Mutating an antibody Fv against an addiction module antidote protein

The starting design was an antibody Fv modelled against an addiction module antidote protein from Alphaproteobacteria. It sat across a mostly helical surface and the short loops between the helices, with all three CDRs of both the heavy chain (HC) and the light chain (LC) in contact. The structures and binding effects described here, however plausible, were computed and not measured.

Target sequence, possibly one domain of the protein: MSNKIELTTFDAVEAAKDPAVQIELLNMAWEDGNSEAITHALSVIAKARGMSATAEEAGITRPALYKALSEKGNPSLSSLLGIMRALGVKADFHLA

Starting design: VH: QVQLQESGAEVMKPGASVKISCKATGYISKNLYIEWMKQRPGGGLEYIGEIIIAKGTAYYNEKFKGKATFTADTSSNTAYMQLSSLTSEDSAVYYCARLVGYTYYWGQGTTLTVSS VL: DIELTQSPATLSVTPGDSVSLSCRASQSVYNGVHWYQQKSHEPPRLLIKYASTRDSGIPSRFSGSGSGTDFTLSINSVETEDFGMYFCGQDLDDPLTFGGGTKLEIK

Folding the sequences together gives this model.
């Protein structure tokens, strides 16, 4: 996979149904370190897995999930971690 | 099996308030949430909003802010919707629904009739 | 709000006919469209989730297709128990919205 994946929103959601693509998309966003890239990656994964199901597992309303992962969203750290748990993903950290 | 039991039909006068209940039975998840829908005669469904029973966190569709108020009783796994300042436009069947996995389960509906 | 427009409003058919019901969204909802059947005096019943996945226990004569803005529910060889109302709904964006429905009735 390339270091930069540039997909249309349709392509990204369809591709993100594959768990391996989900992890790569999120890892690229974390490497970039841009909060908008991270929330965008999570929004793509959540849309691919189902917004209502993700919200239910995360313990938030669907509208709250959409707002947190929106273009202008800035979720708290606890919200971000809760959404990641609902999506079944974890962050591992390494020394650079 | 997951089931949602709604309270019985209501006949109300304009200007009154009514409280509809929705009790969840069967599998109860930690993050049980209940969505509320309105269906007028011969019409489609309208989303009113939702509540997470254990947290009391509620969201309202903008169209229903000031009309609907959600509360919950965690000990009985029951969600409540209060409709205020009733008019004939509030006459409808009201459904509660919940997501379990990727499937929605619906209550039997509560018919509200508002007549003078 | 995402508007869902269903057509036709009414579809009159004879048992055994195959039919297609249309749902169009005012903006992309990806595959976040779900199809419901509602018989008289009953709550809605989920048929198809995420545009094309049948819910458990739904007969194979029901199928869904489409993505983005155009969605279709197909019923291959309509049976007498299939008559009733059919709605599409989207859960991709706030608020949840539903189409106006298509009534499937016996000719």
């Amino acid at each position: 996979m390339s270091n930069k994946i540039e997909l249309t929103t349709f392509d990204a959601v369809e591709a993100a149904k594959d768990p391996a693509v989900q992890i790569e998309l999120l890892n690229m966003a974390w490497e970039d370190g841009n909060s908008e890239a991270i929330t965008h990656a999570l929004s793509v994964i959540a849309k691919a897995r189902g917004m209502s199901a993700t919200a239910e597992e995360a313990g938030i309303t669907r509208p709250a999930l959409y707002k947190a992962l929106s273009e202008k969203g800035n979720p708290s750290l606890s919200s971000l971690l809760g959404i990641m748990r609902a999506l079944g993903v974890k962050a591992d950290f390494h020394l650079a | 099996q997951v089931q949602l039991q709604e309270s019985g039909a209501e006949v109300m006068k304009p200007g009154a308030s009514v409280k509809i209940s929705c009790k969840a039975t069967g599998y109860i998840s930690k993050n049980l949430y209940i969505e509320w829908m309105k269906q007028r005669p011969g019409g489609g469904l309208e989303y009113i909003g939702e509540i997470i029973i254990a947290k009391g966190t509620a969201y309202y569709n903008e169209k229903f802010k000031g009309k609907a108020t959600f509360t919950a009783d965690t000990s009985s796994n029951t969600a409540y919707m209060q409709l205020s300042s009733l008019t004939s436009e509030d006459s409808a069947v009201y459904y509660c629904a919940r997501l379990v996995g990727y499937t929605y389960y619906w209550g039997q509906g509560t018919t509200l009739t508002v007549s003078s | 709000d995402i508007e869902l427009t269903q057509s036709p409003a009414t579809l009159s058919v004879t048992p055994g006919d195959s039919v297609s019901l249309s749902c169009r969204a005012s903006q992309s909802v990806y595959n976040g469209v779900h199809w419901y059947q509602q018989k008289s005096h009953e709550p809605p019943r989920l048929l198809i989730k995420y545009a094309s996945t049948r819910d458990s226990g739904i007969p194979s004569r029901f199928s869904g297709s489409g993505s983005g803005t155009d969605f279709t529910l197909s019923i291959n060889s309509v049976e007498t128990e299939d008559f009733g109302m059919y709605f599409c709904g989207q859960d991709l964006d706030d608020p949840l919205t539903f189409g106006g429905g298509t009534k499937l009735e016996i000719k």

Binder residues carry an HC or LC prefix, and residues without one belong to the target. Numbering runs sequentially along each chain and follows no antibody scheme.

CDR-H1 lay along the end of a target helix. HC S29 hydrogen-bonded to E56, HC N31 to the backbone of E56 and E57, and HC Y33 to the backbone of S52. CDR-H2 followed the stretch from G59 to P63, while in CDR-H3, HC L99 rested on S52 and A53 and HC Y102 reached the backbone of R49. On the other chain, LC Y30 covered T9, V13 and K47, and LC Y50 lay against G50. In CDR-L3, LC D91 hydrogen-bonded to S52, and LC L92, LC D94 and LC L96 met K47, P63 and R62, respectively. Each step was made from the best design so far and compared with it.

Step 1. LC Y30→S + LC D94→I appeared to impair predicted binding. The tyrosine had spanned T9, V13 and K47, and the aspartate had sat against P63. Serine offers far less surface than an aromatic ring, and isoleucine removes a negative charge near R62, so either could have been costly. The variant could not be placed reliably on the target, which left its contacts unknown, and the starting design was retained.

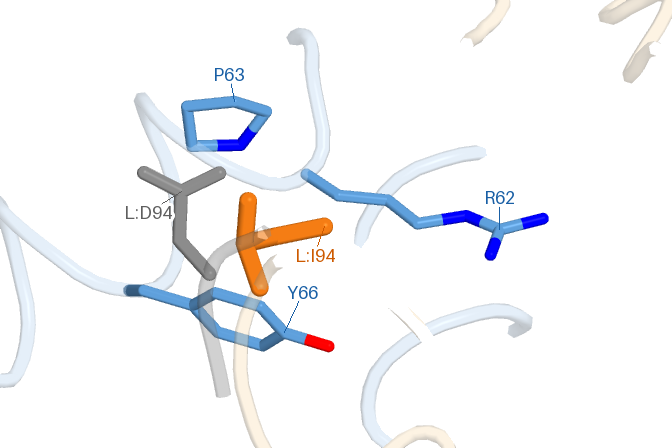
LC D94→I beside target R62, P63 and Y66, with the old side chain in gray, the new one in orange and target residues in blue. Dashes in these pictures mark polar contacts in a single prediction; only those that persist from model to model count as bonds in the text.

Step 2. When HC K55→Y + LC D91→W was introduced, the computed verdict was a large impairment. Both original residues had made hydrogen bonds, the lysine to the backbone of G59 and the aspartate to S52. Bulky aromatics may have broken those bonds or crowded the interface, but there was no trustworthy model of the complex to check this against. Neither mutation could be singled out, and both were dropped.

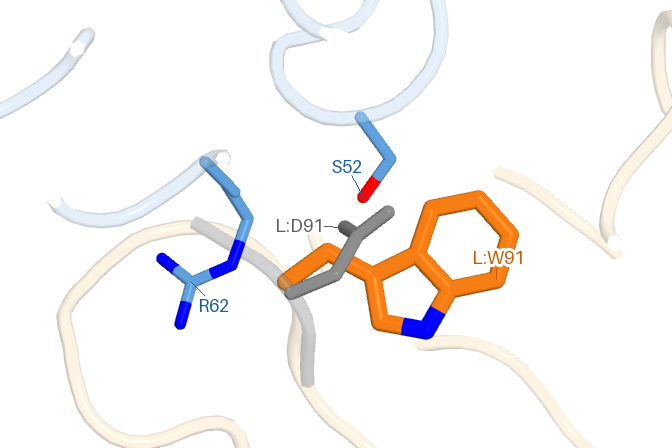
LC D91→W with target S52 and R62, the variant superimposed on the earlier design's pose.

Step 3. Next came HC Y59→P + LC Y30→D, predicted to do little to binding. Proline kept the old tyrosine's contact with P63 and added T61, which HC T57 now also leaned on. The aspartate only grazed K47, giving up the broad coverage of LC Y30, and HC Y102 lost its hydrogen bond to R49. Gains around T61 may have balanced these losses. The LC Y30 ring was evidently dispensable in this combination, but with no net benefit the starting design stayed.

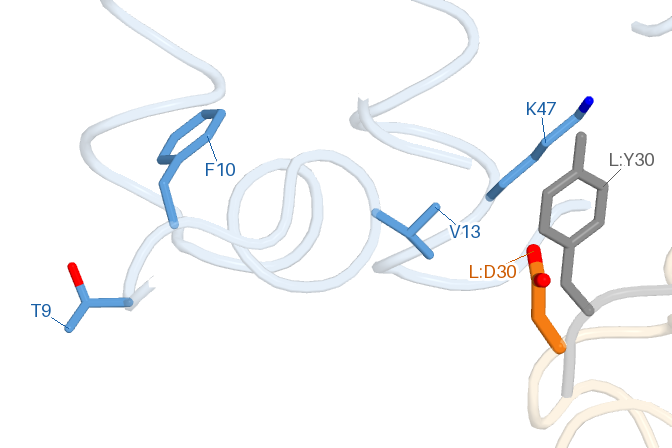
LC Y30→D with target T9, F10, V13 and K47.

Step 4. The modelled interface after LC Y30→S + LC D93→P was plausibly less stable. Serine again replaced the ring that had covered T9, V13 and K47. LC D93 had hardly reached Y66, but proline there would restrict the backbone of a loop that made several other contacts. No dependable pose emerged, and the pair was discarded. LC Y30→S had now featured in two setbacks, though never alone, so its share remained uncertain.

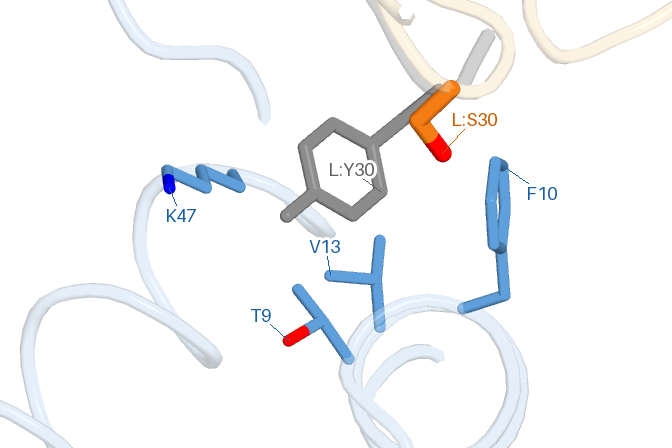
LC Y30→S with target T9, F10, V13 and K47, the variant superimposed on the earlier design's pose.

Step 5. For HC N31→Y + LC D93→G, the predicted call was worse. The asparagine had hydrogen-bonded to the backbone of E56 and E57 and rested on G59, whereas the aspartate lay at the fringe of Y66. Losing the amide might have mattered, as might loosening CDR-L3 with a glycine. The variant's position was too uncertain to tell, and it went no further.

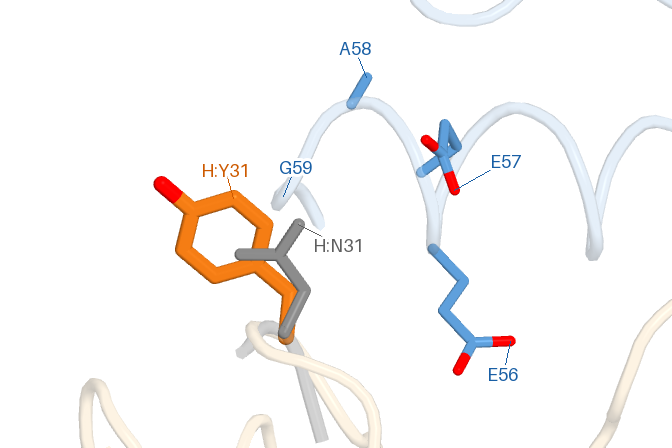
HC N31→Y with target E56, E57, A58 and G59.

Step 6. HC Y104→Q appeared to weaken predicted binding. This mutation came alone, so the effect was its own, yet the tyrosine had only brushed S52 and the variant had no well-defined pose. The contacts therefore did not explain the result. One possibility is that the ring helped hold CDR-H3 in shape in a way that a flexible glutamine could not. The tyrosine stayed.

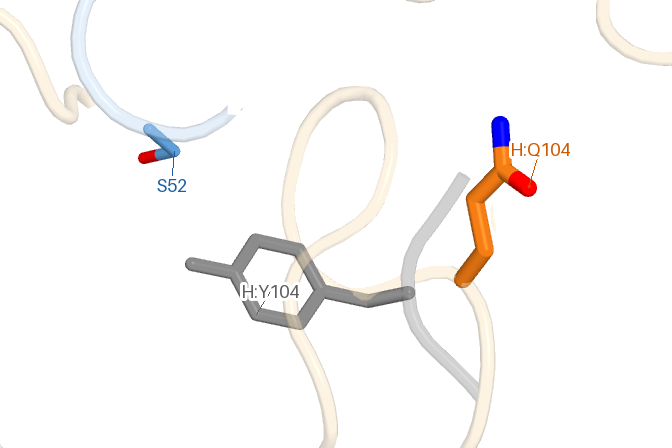
HC Y104→Q with target S52.

Step 7. With HC S29→H + HC T57→N introduced, the computed verdict was impairment. The serine had hydrogen-bonded to E56, and the threonine had made glancing contact with T61. Both replacements can form hydrogen bonds, but their reach and geometry differ from those of a short hydroxyl side chain and may have fitted less well. No reliable complex was available to confirm this, and the starting design remained the best design so far.

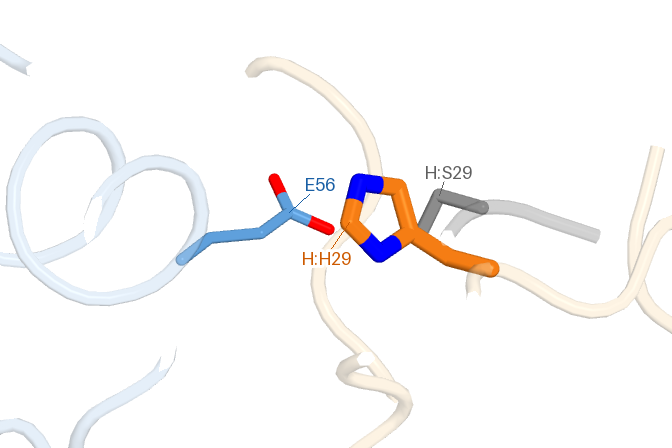
HC S29→H with target E56.

Step 8. The next pair, HC L99→F + LC L92→I, was predicted to enhance binding. The partners did not change: phenylalanine lay on S52 and A53, and isoleucine on K47, as the two leucines had. HC Y102 lost its hydrogen bond to the backbone of R49, so the gain presumably came from a better fit. A flat ring can cover small residues such as serine and alanine well, and isoleucine presents a different shape to the aliphatic stem of a lysine. Their contributions could not be separated, and both were carried forward.

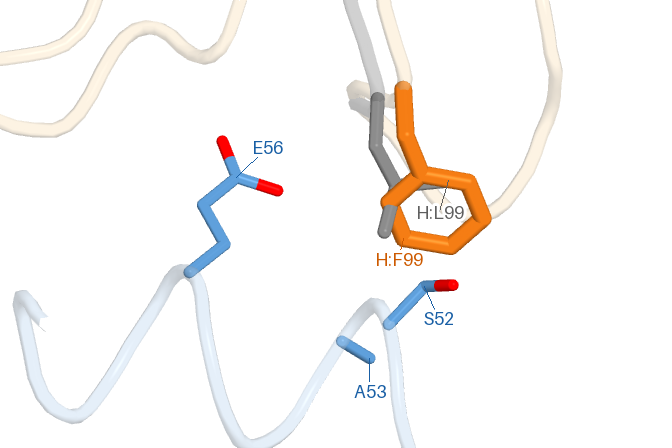
HC L99→F with target S52, A53 and E56.

Step 9. After LC S28→R, the modelled interface was plausibly as stable as before. Serine had scarcely reached V13, whereas arginine lay against it and formed a salt bridge with D11. These added contacts brought no evident benefit, perhaps because an ion pair at the rim of an interface barely repays the cost of shedding water and ordering a long side chain. The mutation was not kept.

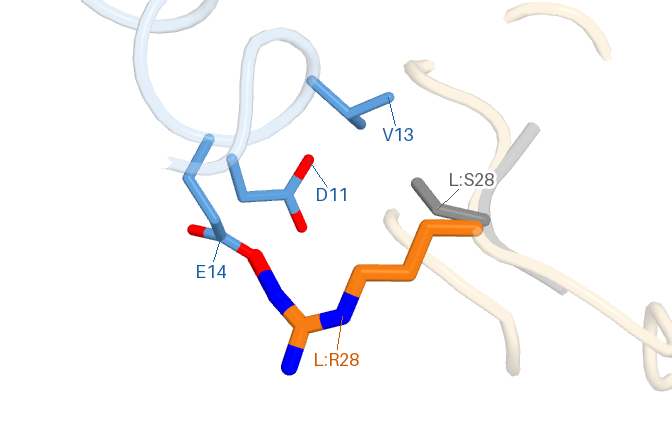
LC S28→R with target D11, V13 and E14, the old binder superimposed on the new pose.

Step 10. HC Y33→V + LC I92→F appeared to leave predicted binding about the same. By this stage HC Y33 only skimmed S52, and the valine met T61 instead. Phenylalanine kept the contact with K47 and extended to V13. Elsewhere, HC V100 settled against E56 and LC Y30 against A48. The extra contacts did not account for the flat result, although a loss at one site could have masked a gain at the other. The step 8 design stood.

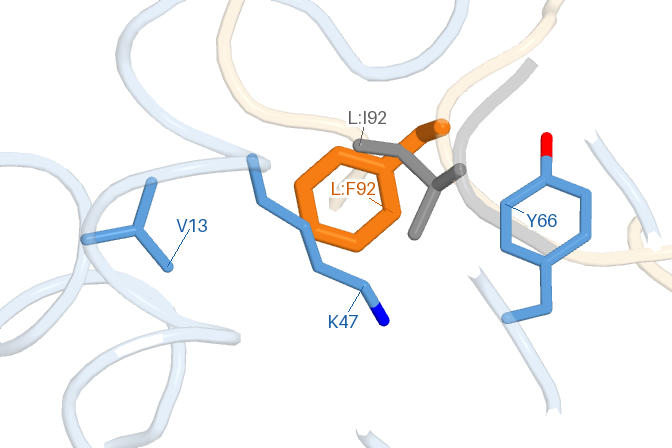
LC I92→F with target V13, K47 and Y66.

Step 11. Once HC Y59→L + HC V100→Y was introduced, the computed verdict was severe impairment. HC Y59 had been resting on T61 and P63, while HC V100 was only just in reach of E56. The variant could not be positioned with confidence. Since proline had been tolerated in place of HC Y59 in step 3, losing that ring seemed an incomplete explanation. Leucine may have been a poor shape there, or the new tyrosine too large for its place in CDR-H3. Both were dropped.

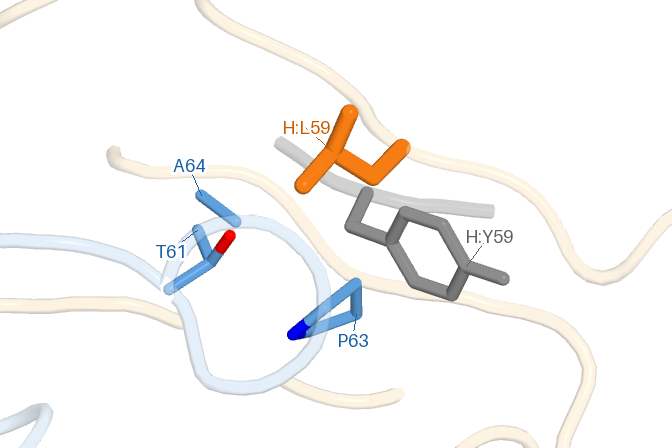
HC Y59→L with target T61, P63 and A64.

Step 12. Then came HC E35→D + HC Y102→W, predicted to make no real difference. HC E35 formed a salt bridge with R62 in the best design so far, and aspartate preserved it despite being one carbon shorter. Tryptophan exchanged the tyrosine's marginal contact with R49 for packing against A53. Both mutations conserved the side chain's chemistry, which probably explained the tolerance, and neither was adopted.

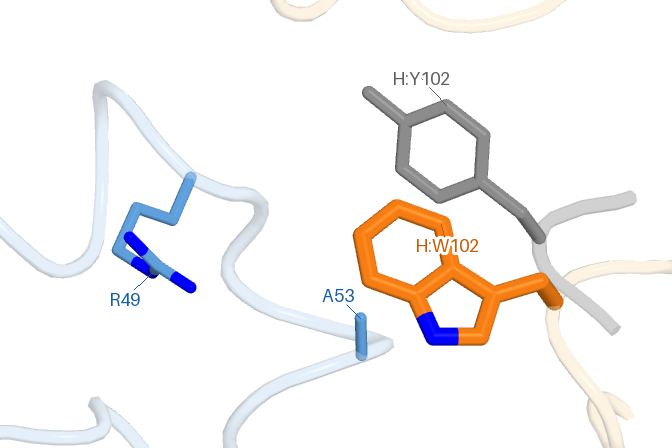
HC Y102→W with target R49 and A53.

Step 13. The modelled interface after LC P95→H was plausibly more stable. Proline had made no consistent contact, and histidine merely brushed R62, so the notable changes lay elsewhere. LC D93 gained a hydrogen bond from its backbone to R62 and packed against Y66, and HC Y104 gained a hydrogen bond to S52. A bond from the backbone of LC D91 to Y66 was lost. The benefit was probably indirect, with removal of the rigid proline letting CDR-L3 settle differently. The mutation was carried forward.

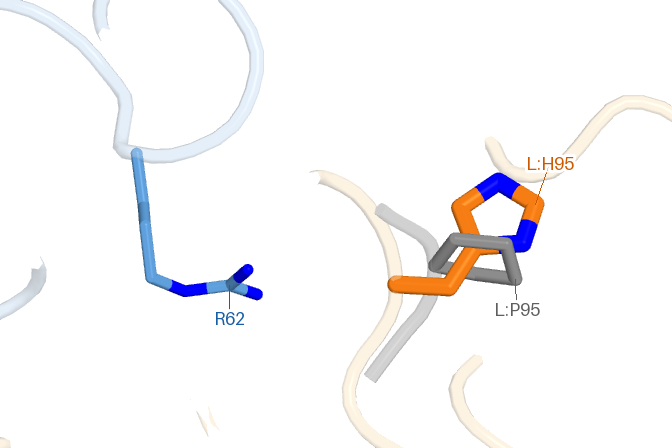
LC P95→H with target R62.

Step 14. For LC I92→N + LC D93→T, the predicted call was better. Isoleucine had simply leaned on K47, but asparagine packed against both K47 and M51 and hydrogen-bonded to the backbone of each. An amide suits the end of a helix, where main-chain groups often lack partners. Threonine kept the aspartate's backbone hydrogen bond to R62 and its contact with Y66. The new bonds made asparagine a tempting explanation, but it was never tested alone. Both mutations joined the best design so far.

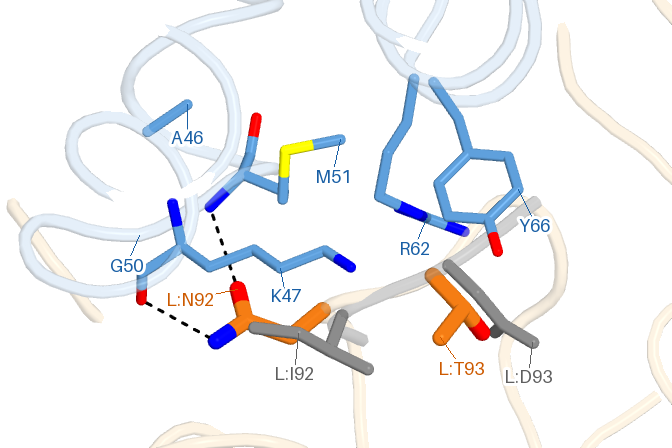
LC I92→N + LC D93→T with target K47, M51, R62, Y66 and neighbouring residues.

Step 15. HC N31→Y + HC G101→N appeared to have little effect on predicted binding. Tyrosine stayed against G59 but gave up the hydrogen bond and packing that HC N31 had made with E56. HC N101 just reached E56, where glycine had made no lasting contact, and HC Y33 picked up I60. These small gains may have offset the loss. The result also cautioned against blaming step 5 on HC N31→Y alone, although the background had since changed. The pair was not kept.

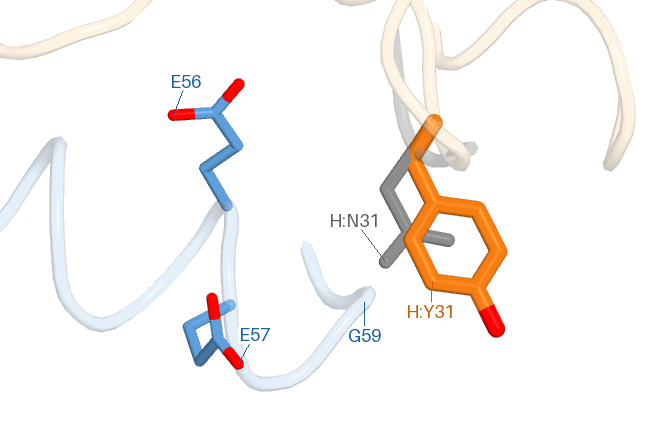
HC N31→Y with target E56, E57 and G59.

The best design overall was the one from step 14, which differed from the start by HC L99→F + LC L92→N + LC D93→T + LC P95→H. It was predicted to bind far better than the starting design, and its interface was modelled with confidence.

Final design: VH: QVQLQESGAEVMKPGASVKISCKATGYISKNLYIEWMKQRPGGGLEYIGEIIIAKGTAYYNEKFKGKATFTADTSSNTAYMQLSSLTSEDSAVYYCARFVGYTYYWGQGTTLTVSS VL: DIELTQSPATLSVTPGDSVSLSCRASQSVYNGVHWYQQKSHEPPRLLIKYASTRDSGIPSRFSGSGSGTDFTLSINSVETEDFGMYFCGQDNTDHLTFGGGTKLEIK

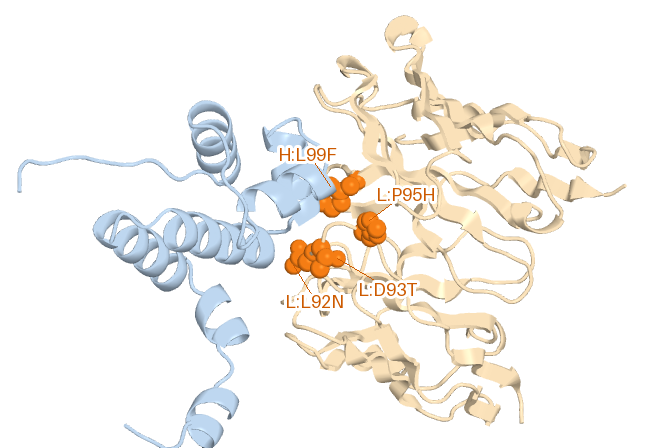
The whole final complex, with the target in pale blue, the binder in pale orange and the side chains that differ from the start as orange spheres.

Taken together, the predictions favored a binder that held two neighbouring parts of this target. The first ran from K47 to A53. There the preferred design had an amide at LC 92 for the backbone of K47 and M51, hydrogen-bonding side chains at LC D91 and HC Y104 for S52, and aromatic rings at HC F99 and HC Y102 over A53. The second centred on R62, which was paired with the acids HC E35 and HC E50, flanked by the hydrophobic LC L96 and bonded to the backbone of LC T93 and LC D94. Those last two also packed against Y66, and histidine was favored over proline beside them at LC 95. Around these sites, the small polar HC S29 and HC N31 met E56, HC K55, HC I52 and HC Y59 followed G59 to P63, and the ring of LC Y30 covered V13, A16, V44 and K47.

The predictions argued most directly against glutamine at HC 104. The largest losses came from pairs that put a bulky aromatic at LC 91 and HC 55, or at HC 100 alongside leucine at HC 59. Pairs containing serine at LC 30, proline or glycine at LC 93, or histidine at HC 29 also fared poorly, though individual blame was unresolved. Extra contacts around D11 and V13 earned no clear benefit. What the predictions rewarded was refining the packing and backbone hydrogen bonding around K47 to A53 and R62, with the polar partners of S52 and R62 left in place.